Scientist: Which surface of the target, a putative heme iron utilization protein from Hyphomicrobiales, does this nanobody cover? These are the sequences.

Target: MTEKTDVLREMDDSAVRLIRRLMRSARHAVIATLEPQTGNPIATRIGVSTDHDGTPITLVSALAAHTPALLADPRCSLLVGELGKGDPLAYARMTISAKAKEVIKGSADHTRIEWRYLSHLPKSKLYVGLGDFRFFRLEPENTKLNGGFGRAYQLEAKEWLSLSPVNAELAAAEKNAVDHMNEDHADAIALYARYYAKLPDGKWRITGIDADGFDIADGDEVARIFFEKPLESAKDMHMTLVRMAGEARAGLEADQTSA

Starting nanobody: QVQLQESGGGLVQPGGSLRLSCTASESKLRRYGMGWYRQISGKERELVARIYPPKLDDDYSDSVKGRFTITRDNTKNTVYLQMNSLKRGDTAVYYCNAMYHDDDDIQLIWGQGTQVTVSS

The predicted pose of the binder on its target:
């Protein structure tokens, strides 16, 4: 037996996977902020997407209560997860402690984040260019996950964020890859939804690709599909999507012959 | 929820003027971002102008800047769009819009639209 310190529990991959699924699938969240004059907590709802490293991003108006709050004190907390009918213990959810960082208009970061946010929340095109709107990255510090079945976890952000040296390369390739798949490969996207996400047929489109997987949507319905291994380059993106389409086709054909 | 009623559209010659009005059903206009969008036939809706509280500059699309002016009368719950030096390219359906931010996602509330036609 090697050392007990060397037998560190591997990061609980199921907890990390669940956090990433919840975050990547979220399009809205509750945000808690601090009222500028009183310090009182305010809870409001925001639209949310993710940057390539999985950091939440949001587009907010100067007229909304949370915006002056974040400008005065960047500390915030996000509640992410499904709050459905019935027993709340049946639904996974998480609280993310974060600090807001404004994305400066005119920067390369702003261009990247705008495209990605609009891809995930397309109704935002009607207001993204208005002068009272700004983007924030909500940079996570730690996360408390309730995974159901009495399982609770607390992780530092670095344990679940997708901190990859190729994030910039993937971001640069993302729009072209997404547009190509949506324009020319609707059949492959349908296979991804059916085989990997176990979803009914629909008008599925890819809305984002990062090192750990990609997002699909059919209107307001959203799903997250993970790669088996993280991408190591933009070249891996195309080859991985081709391989996954072939695997899905073969798997669905095998299911039909065994029924 | 707030209801928006537009008026003031019509037919005008190039170089002419029109004033559009948008009356809101609620007295709390200051809580909403108010503005005008237009839809040129065969195109998506686009921003024309948006009015803000006094600390922020109002927004205008480049195609109307200097010719159109947005104003607000809170006592009448009304937002106005003064359109001067109208061009044939300004022909569109003009929609009043309110944005609400308090409880949910950004909600976009639209009026029924009023037609502006610039033609000789």
């Amino acid at each position: 037996m090697t050392e007990k310190t060397d037998v560190l529990r591997e990061m609980d991959d199921s907890a990390v996977r669940l956090i990433r699924r919840l975050m990547r699938s979220a399009r809205h969240a509750v945000i808690a902020t601090l009222e500028p004059q009183t310090g009182n907590p305010i809870a409001t709802r925001i639209g949310v997407s993710t940057d390539h490293d999985g950091t939440p991003i949001t587009l907010v108006s100067a007229l909304a209560a949370h915006t002056p709050a974040l400008l005065a004190d960047p500390r915030c907390s996000l509640l992410v997860g499904e709050l459905g009918k019935g027993d709340p213990l049946a639904y996974a959810r998480m609280t993310i402690s974060a600090k807001a960082k404004e994305v400066i208009k005119g920067s390369a970061d702003h261009t990247r984040i705008e495209w990605r946010y609009l891809s995930h929340l397309p109704k935002s095109k009607l207001y993204v260019g208005l002068g009272d709107f700004r983007f924030f990255r909500l940079e996570p510090e730690n996360t408390k996950l309730n995974g159901g079945f009495g399982r609770a976890y607390q992780l530092e952000a670095k344990e679940w964020l997708s901190l990859s040296p190729v994030n910039a390369e993937l971001a640069a390739a993302e729009k072209n890859a997404v547009d190509h798949m949506n324009e020319d490969h609707a059949d492959a996207i349908a296979l991804y939804a059916r085989y990997y996400a176990k979803l009914p047929d629909g008008k599925w489109r890819i809305t984002g690709i990062d090192a750990d997987g990609f997002d699909i949507a059919d209107g307001d319905e959203v799903a997250r599909i993970f790669f088996e291994k993280p991408l190591e380059s933009a070249k891996d993106m195309h080859m991985t999507l081709v391989r996954m389409a072939g695997e899905a086709r073969a798997g669905l054909e095998a299911d039909q012959t065994s029924a | 929820q707030v209801q928006l009623q537009e008026s003031g559209g019509g037919l005008v010659q190039p170089g002419g003027s029109l004033r559009l009005s948008c009356t809101a059903s609620e007295s709390k206009l200051r809580r909403y971002g108010m503005g005008w969008y237009r839809q040129i036939s065969g195109k998506e809706r686009e921003l024309v102008a948006r009015i803000y509280p006094p600390k922020l500059d109002d927004d205008y699309s480049d195609s109307v800047k200097g010719r159109f002016t947005i104003t607000r009368d809170n006592t009448k719950n009304t937002v106005y769009l003064q359109m001067n030096s109208l061009k044939r390219g300004d022909t569109a359906v003009y929609y009043c819009n309110a944005m609400y931010h308090d409880d949910d996602d950004i909600q976009l509330i639209w009026g029924q639209g009023t037609q502006v036609t610039v033609s000789s």

Colleague: Numbering each chain sequentially, it covers the target's helix and loop from Lys125 to Phe133, and a neighboring stretch around Leu63. All structures and outcomes here are computed, with no binding measured.

Scientist: What do Arg30Lys and Pro54Arg do to the nanobody?

Colleague: The prediction is about level with the start. Position 30, in CDR1, has no steady contact either way. In CDR2, Arg54 reaches target Leu63 and hydrogen-bonds to the Ala62 backbone, which the proline did not, but without net benefit. We keep the starting design.

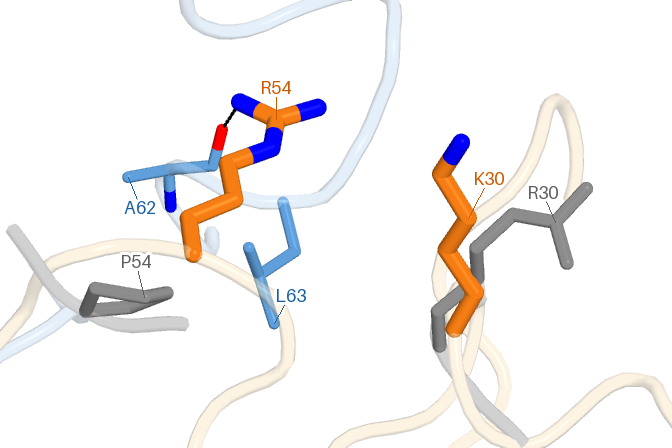
Pro54Arg and Arg30Lys with target Ala62 and Leu63, old binder overlaid on the new pose, with old side chains gray, new ones orange and target residues blue. Here and below, any dashes link polar atoms that lie close in one sampled model; only those that persist from model to model count as bonds in the text.

Scientist: And Tyr32Asp with Asp59Asn?

Colleague: That mutant is a poorer predicted binder, with an uncertain pose. Tyr32 had no steady contact, whereas CDR2's Asp59 lay against target Leu130 and hydrogen-bonded to the Gly131 backbone. Either substitution could be responsible.

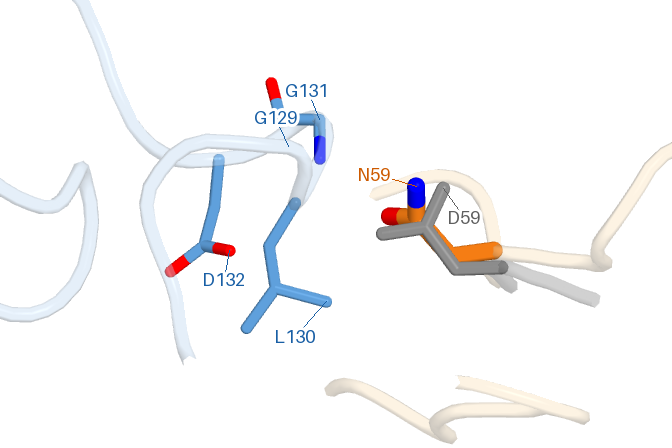
Asp59Asn with target Gly129 through Asp132.

Scientist: What about Tyr32Leu with Pro54Arg?

Colleague: It comes out roughly even, so the start stays. Neither position holds a steady contact, before or after. In CDR3, Met99 lets go of target Phe133, and His101 of target Ser61.

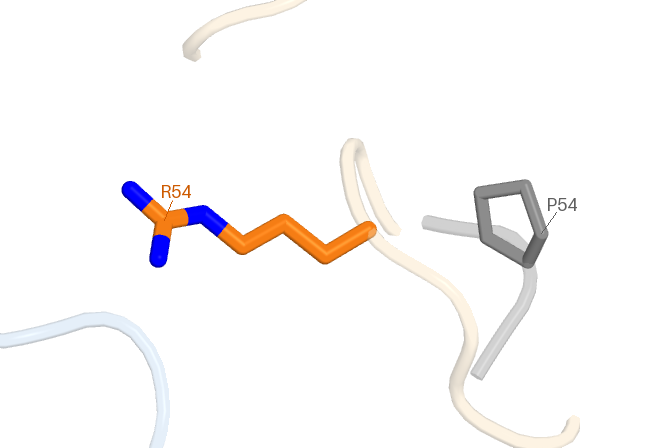
Pro54Arg, old binder overlaid on the new pose, with no target residue near enough to draw.

Scientist: Tyr32Ser with Arg50Gln?

Colleague: This falls far behind in the prediction, and cannot be placed reliably. CDR2's Arg50 rested on target Leu130 and formed a salt bridge with Asp132. Neutral glutamine cannot supply that charge, a plausible cause, though Ser32 may contribute.

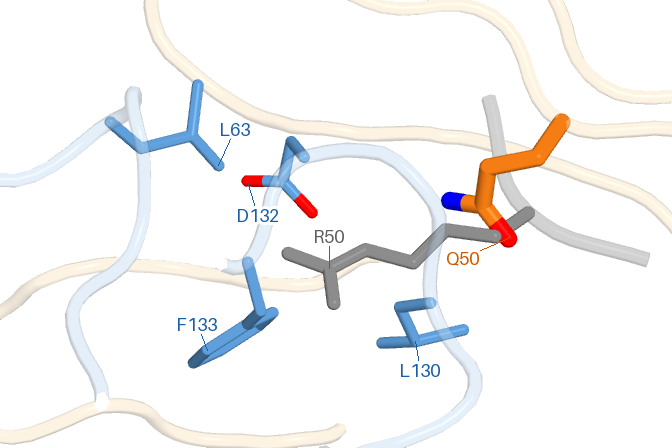
Arg50Gln with target Leu63, Leu130, Asp132 and Phe133.

Scientist: How does Tyr52Asp with Asp105Glu fare?

Colleague: It is a better predicted binder and becomes the current lead. In CDR3, the longer Glu105 trades a hydrogen bond to target His28 for packing and a salt bridge with Arg45. In CDR2, position 52 gives up hydrogen bonds to target Gly131 and Asp132 and puts a negative charge near the latter. That looks unfavorable, but binder Pro53 and Leu56 now settle against Asp132. The new bridge and this repacking may outweigh the cost.

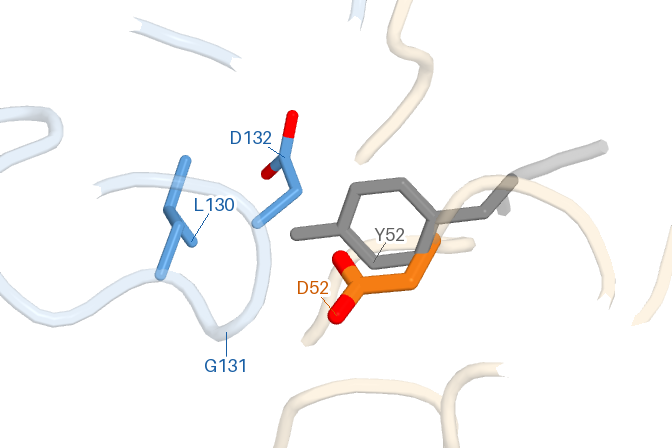
Tyr52Asp with target Leu130, Gly131 and Asp132.

Scientist: What if that design takes Arg31Leu and Tyr32Leu?

Colleague: It becomes a much poorer predicted binder, without a dependable pose. Neither CDR1 residue had a steady contact, so contacts don't explain it. Leu32 was tolerated in an earlier mutant, which tentatively points to position 31.

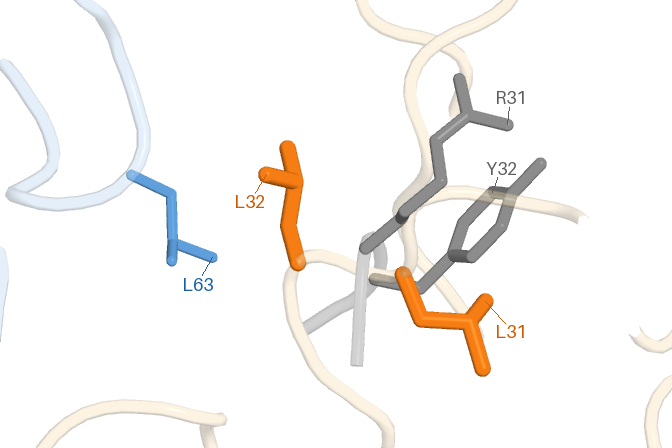
Tyr32Leu and Arg31Leu with target Leu63, the mutant overlaid on the earlier pose.

Scientist: Asp103Pro and Glu105Arg, in CDR3?

Colleague: The pair comes out far behind in the prediction, with no trustworthy placement. Asp103 only grazed target residues 43 to 45, while Glu105 paired with Arg45. Reversing that charge could bring repulsion, and proline could constrain the loop.

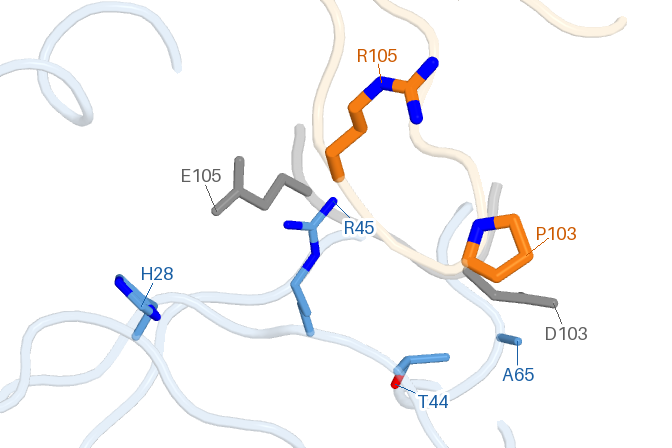
Asp103Pro and Glu105Arg with target His28, Thr44, Arg45 and Ala65.

Scientist: And Pro54Arg with Asp57Arg, both in CDR2?

Colleague: This mutant comes out ahead in the prediction and is now the current lead. Arg54 gains contact with target Ala62 and Asp132 and hydrogen-bonds to the Gly131 backbone, despite nearby target Arg134. Binder Met99 picks up target Leu63, while Glu105 loses its salt bridge and Leu56 its packing. Position 57 stays out of steady contact. Earlier mutants with Pro54Arg were level, so the gain may depend on Arg57 or the altered background.

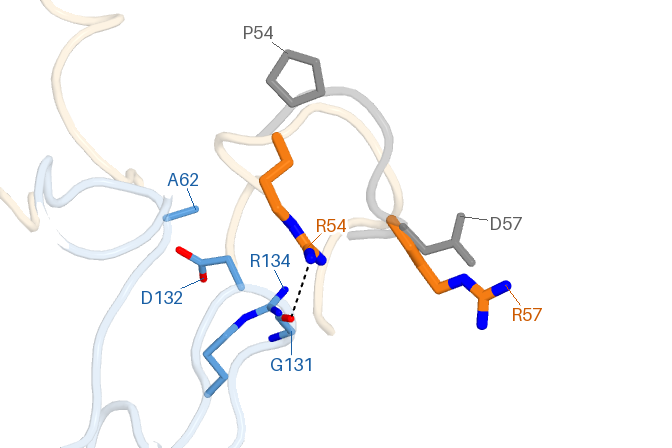
Pro54Arg and Asp57Arg with target Ala62, Gly131, Asp132 and Arg134.

Scientist: What happens with Arg31Tyr and Asp103Trp?

Colleague: The result is a far poorer predicted binder. Position 31 loses a faint touch on target Leu63, and the bulky tryptophan merely brushes target residues 43 to 45. Binder Arg54 loses target Ala62 and Gly131, and Pro53 loses Asp132, suggesting an indirect disturbance of CDR2.

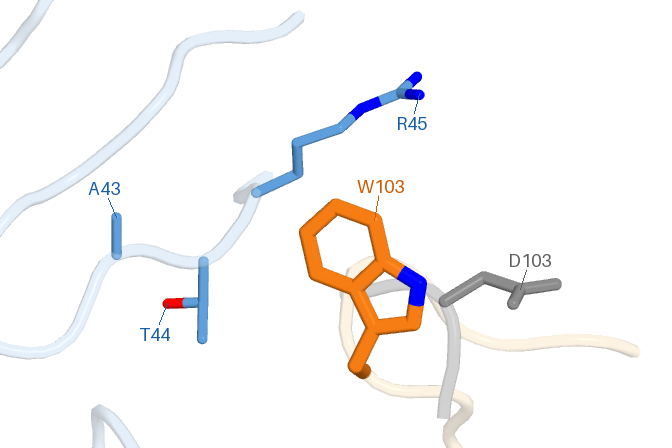
Asp103Trp with target Ala43, Thr44 and Arg45.

Scientist: Lys55Ile with His101Ile?

Colleague: That gives a better predicted binder, which takes over as the current lead. Lys55 had no steady contact, but Ile55 lies against target Leu63 and Asp132. In CDR3, His101 touched target Ala64 and His66, whereas Ile101 meets Ser61, Leu63 and Phe133. Hydrophobic side chains plausibly suit that leucine and phenylalanine, though neither substitution is tested alone. The pose also shifts: binder Pro53 loses its contacts, Arg54 moves onto target Leu63, and Asp103 reaches target Thr44 and hydrogen-bonds to the Ala65 backbone.

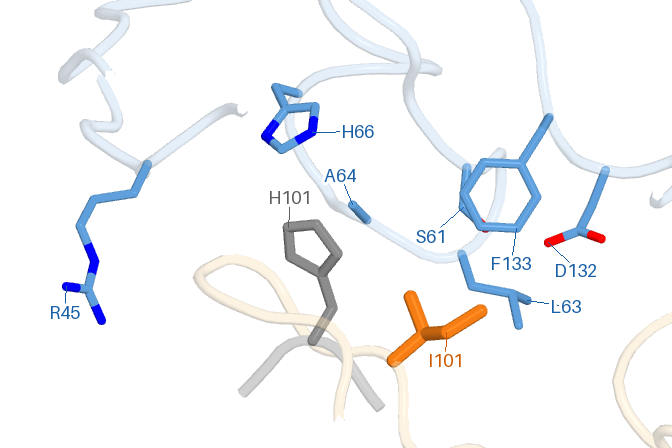
His101Ile with target Arg45, Ser61, Leu63, Ala64, His66, Asp132 and Phe133.

Scientist: How about Arg31Leu with Leu108Ile?

Colleague: In the prediction it lands far behind, and its pose is unreliable. CDR3's Leu108 sat against target Leu126, where isoleucine's different branching might fit badly. But every mutant replacing Arg31 has dropped sharply, despite its minimal contact, so Ile108 may be harmless.

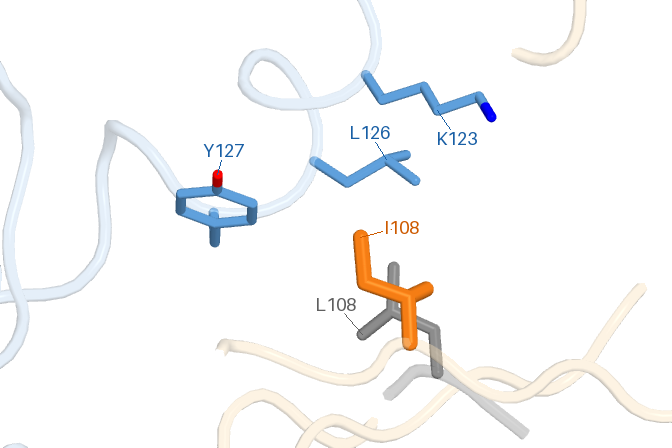
Leu108Ile with target Lys123, Leu126 and Tyr127.

Scientist: Arg54Leu with Ile106Val?

Colleague: Here we get a much poorer predicted binder. Position 54 still touches target Leu63, and position 106, in CDR3, still meets Tyr127 and Phe133. Binder Asp103 loses its packing on target Ala65. Smaller side chains may fill the interface less well, but the contacts hardly explain so large a drop.

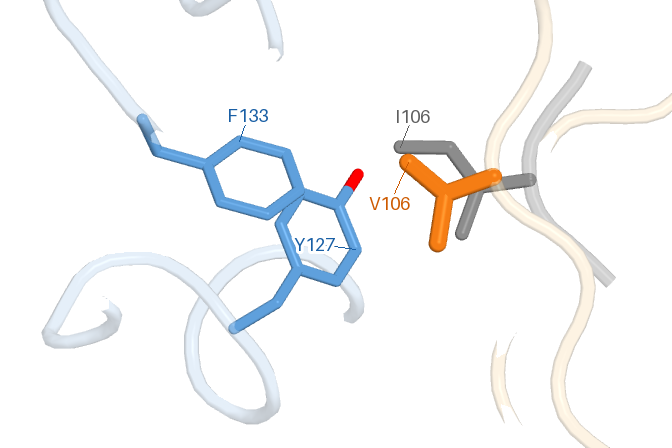
Ile106Val with target Tyr127 and Phe133.

Scientist: What do Arg50Lys and Asp102Asn do?

Colleague: They put the mutant behind in the prediction. Lys50 keeps target Leu130 but loses the Asp132 salt bridge, while position 102 skims target Ala64 either way. Positive charge alone seems insufficient, perhaps because the bridge needs arginine's reach and geometry.

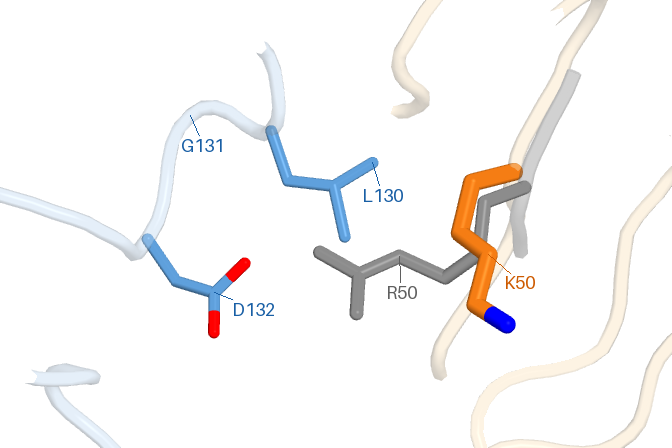
Arg50Lys with target Leu130, Gly131 and Asp132.

Scientist: And Ile55Leu with Asp59Ser?

Colleague: This is a poorer predicted binder than the current lead. Leu55 keeps the same partners. Ser59 still touches target Leu130 but loses the Gly131 backbone hydrogen bond, which may matter more than removing a negative charge near target Asp132.

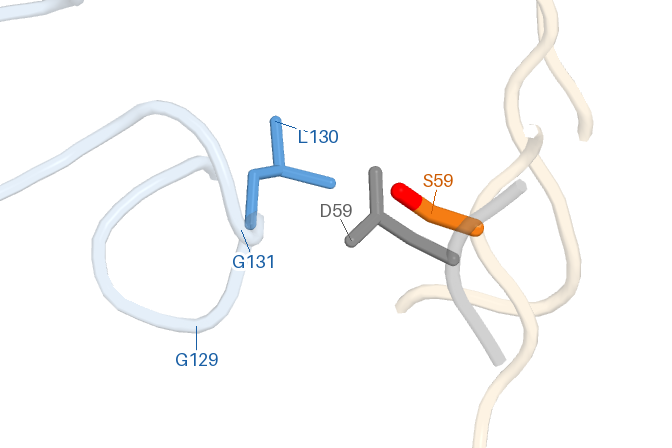
Asp59Ser with target Gly129, Leu130 and Gly131.

Scientist: Met99Phe with Asp103Gly, in CDR3?

Colleague: It comes out behind in the prediction. Phe99 adds target Tyr127 and Phe133 to the Leu130 contact, but Gly103 gives up target Thr44 and the Ala65 hydrogen bond. Binder Asp104 gains packing on target Thr44 and Arg45, and Ile101 trades Ser61 for Ala64. The extra packing may not repay a lost bond and a more flexible loop.

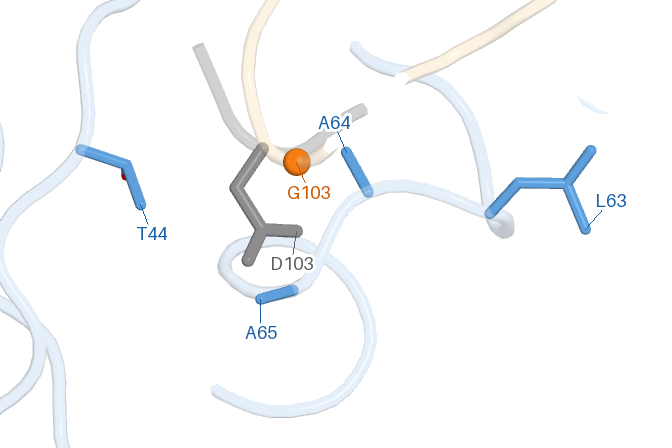
Asp103Gly with target Thr44, Leu63, Ala64 and Ala65.

Scientist: Arg50Gln with Asp59Leu?

Colleague: The mutant is a far poorer predicted binder. Gln50 retains target Leu130 without the salt bridge, Leu59 has no steady contact, and binder Asp104 loses its hydrogen bond to the target's Arg45 backbone. Losing both polar links to the target's Gly131 and Asp132 probably contributes.

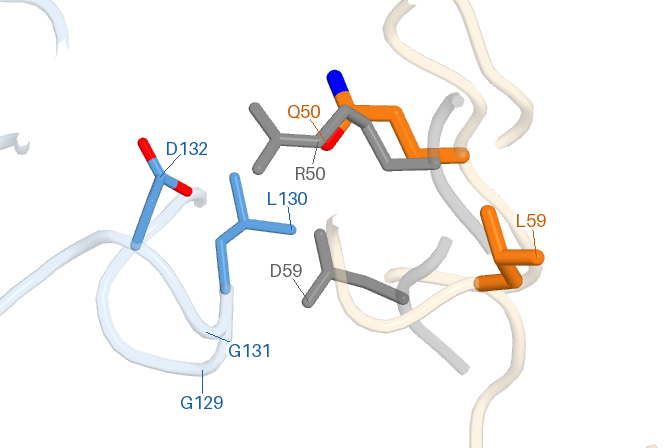
Asp59Leu and Arg50Gln with target Gly129 through Asp132.

Scientist: Which design is best overall?

Colleague: The one carrying Tyr52Asp, Pro54Arg, Lys55Ile, Asp57Arg, His101Ile and Asp105Glu. It is a far better predicted binder than the start, with a confidently modelled interface.

Final nanobody: QVQLQESGGGLVQPGGSLRLSCTASESKLRRYGMGWYRQISGKERELVARIDPRILRDDYSDSVKGRFTITRDNTKNTVYLQMNSLKRGDTAVYYCNAMYIDDDEIQLIWGQGTQVTVSS

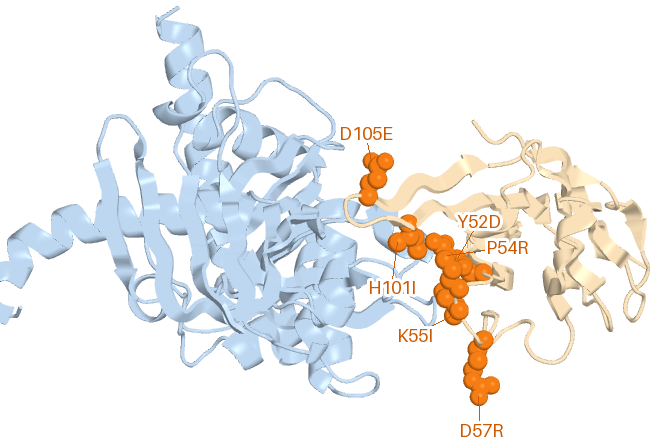
The final complex, target pale blue and binder pale orange, with side chains that differ from the start as orange spheres.

Scientist: So what does this target want from a binder?

Colleague: The predictions favor hydrophobic cover held by precise polar links. Binder Ile55 and Ile101 cover target Leu63, Ile101 and Ile106 meet Phe133, Leu47 and Met99 cover Leu130, and Tyr37, Leu108 and Trp110 meet Leu126.

For the polar links, they favor arginine at binder position 50 for target Asp132, and aspartates at 59, 103 and 104 for the target's Gly131, Ala65 and Arg45 backbones. Framework Glu44, never varied, pairs with target Lys125.

The predictions argue against replacing binder Arg50, Asp59, Asp103 or the seemingly idle Arg31, and against shrinking Arg54 and Ile106 together. Since substitutions come in pairs, each single-position preference remains an inference.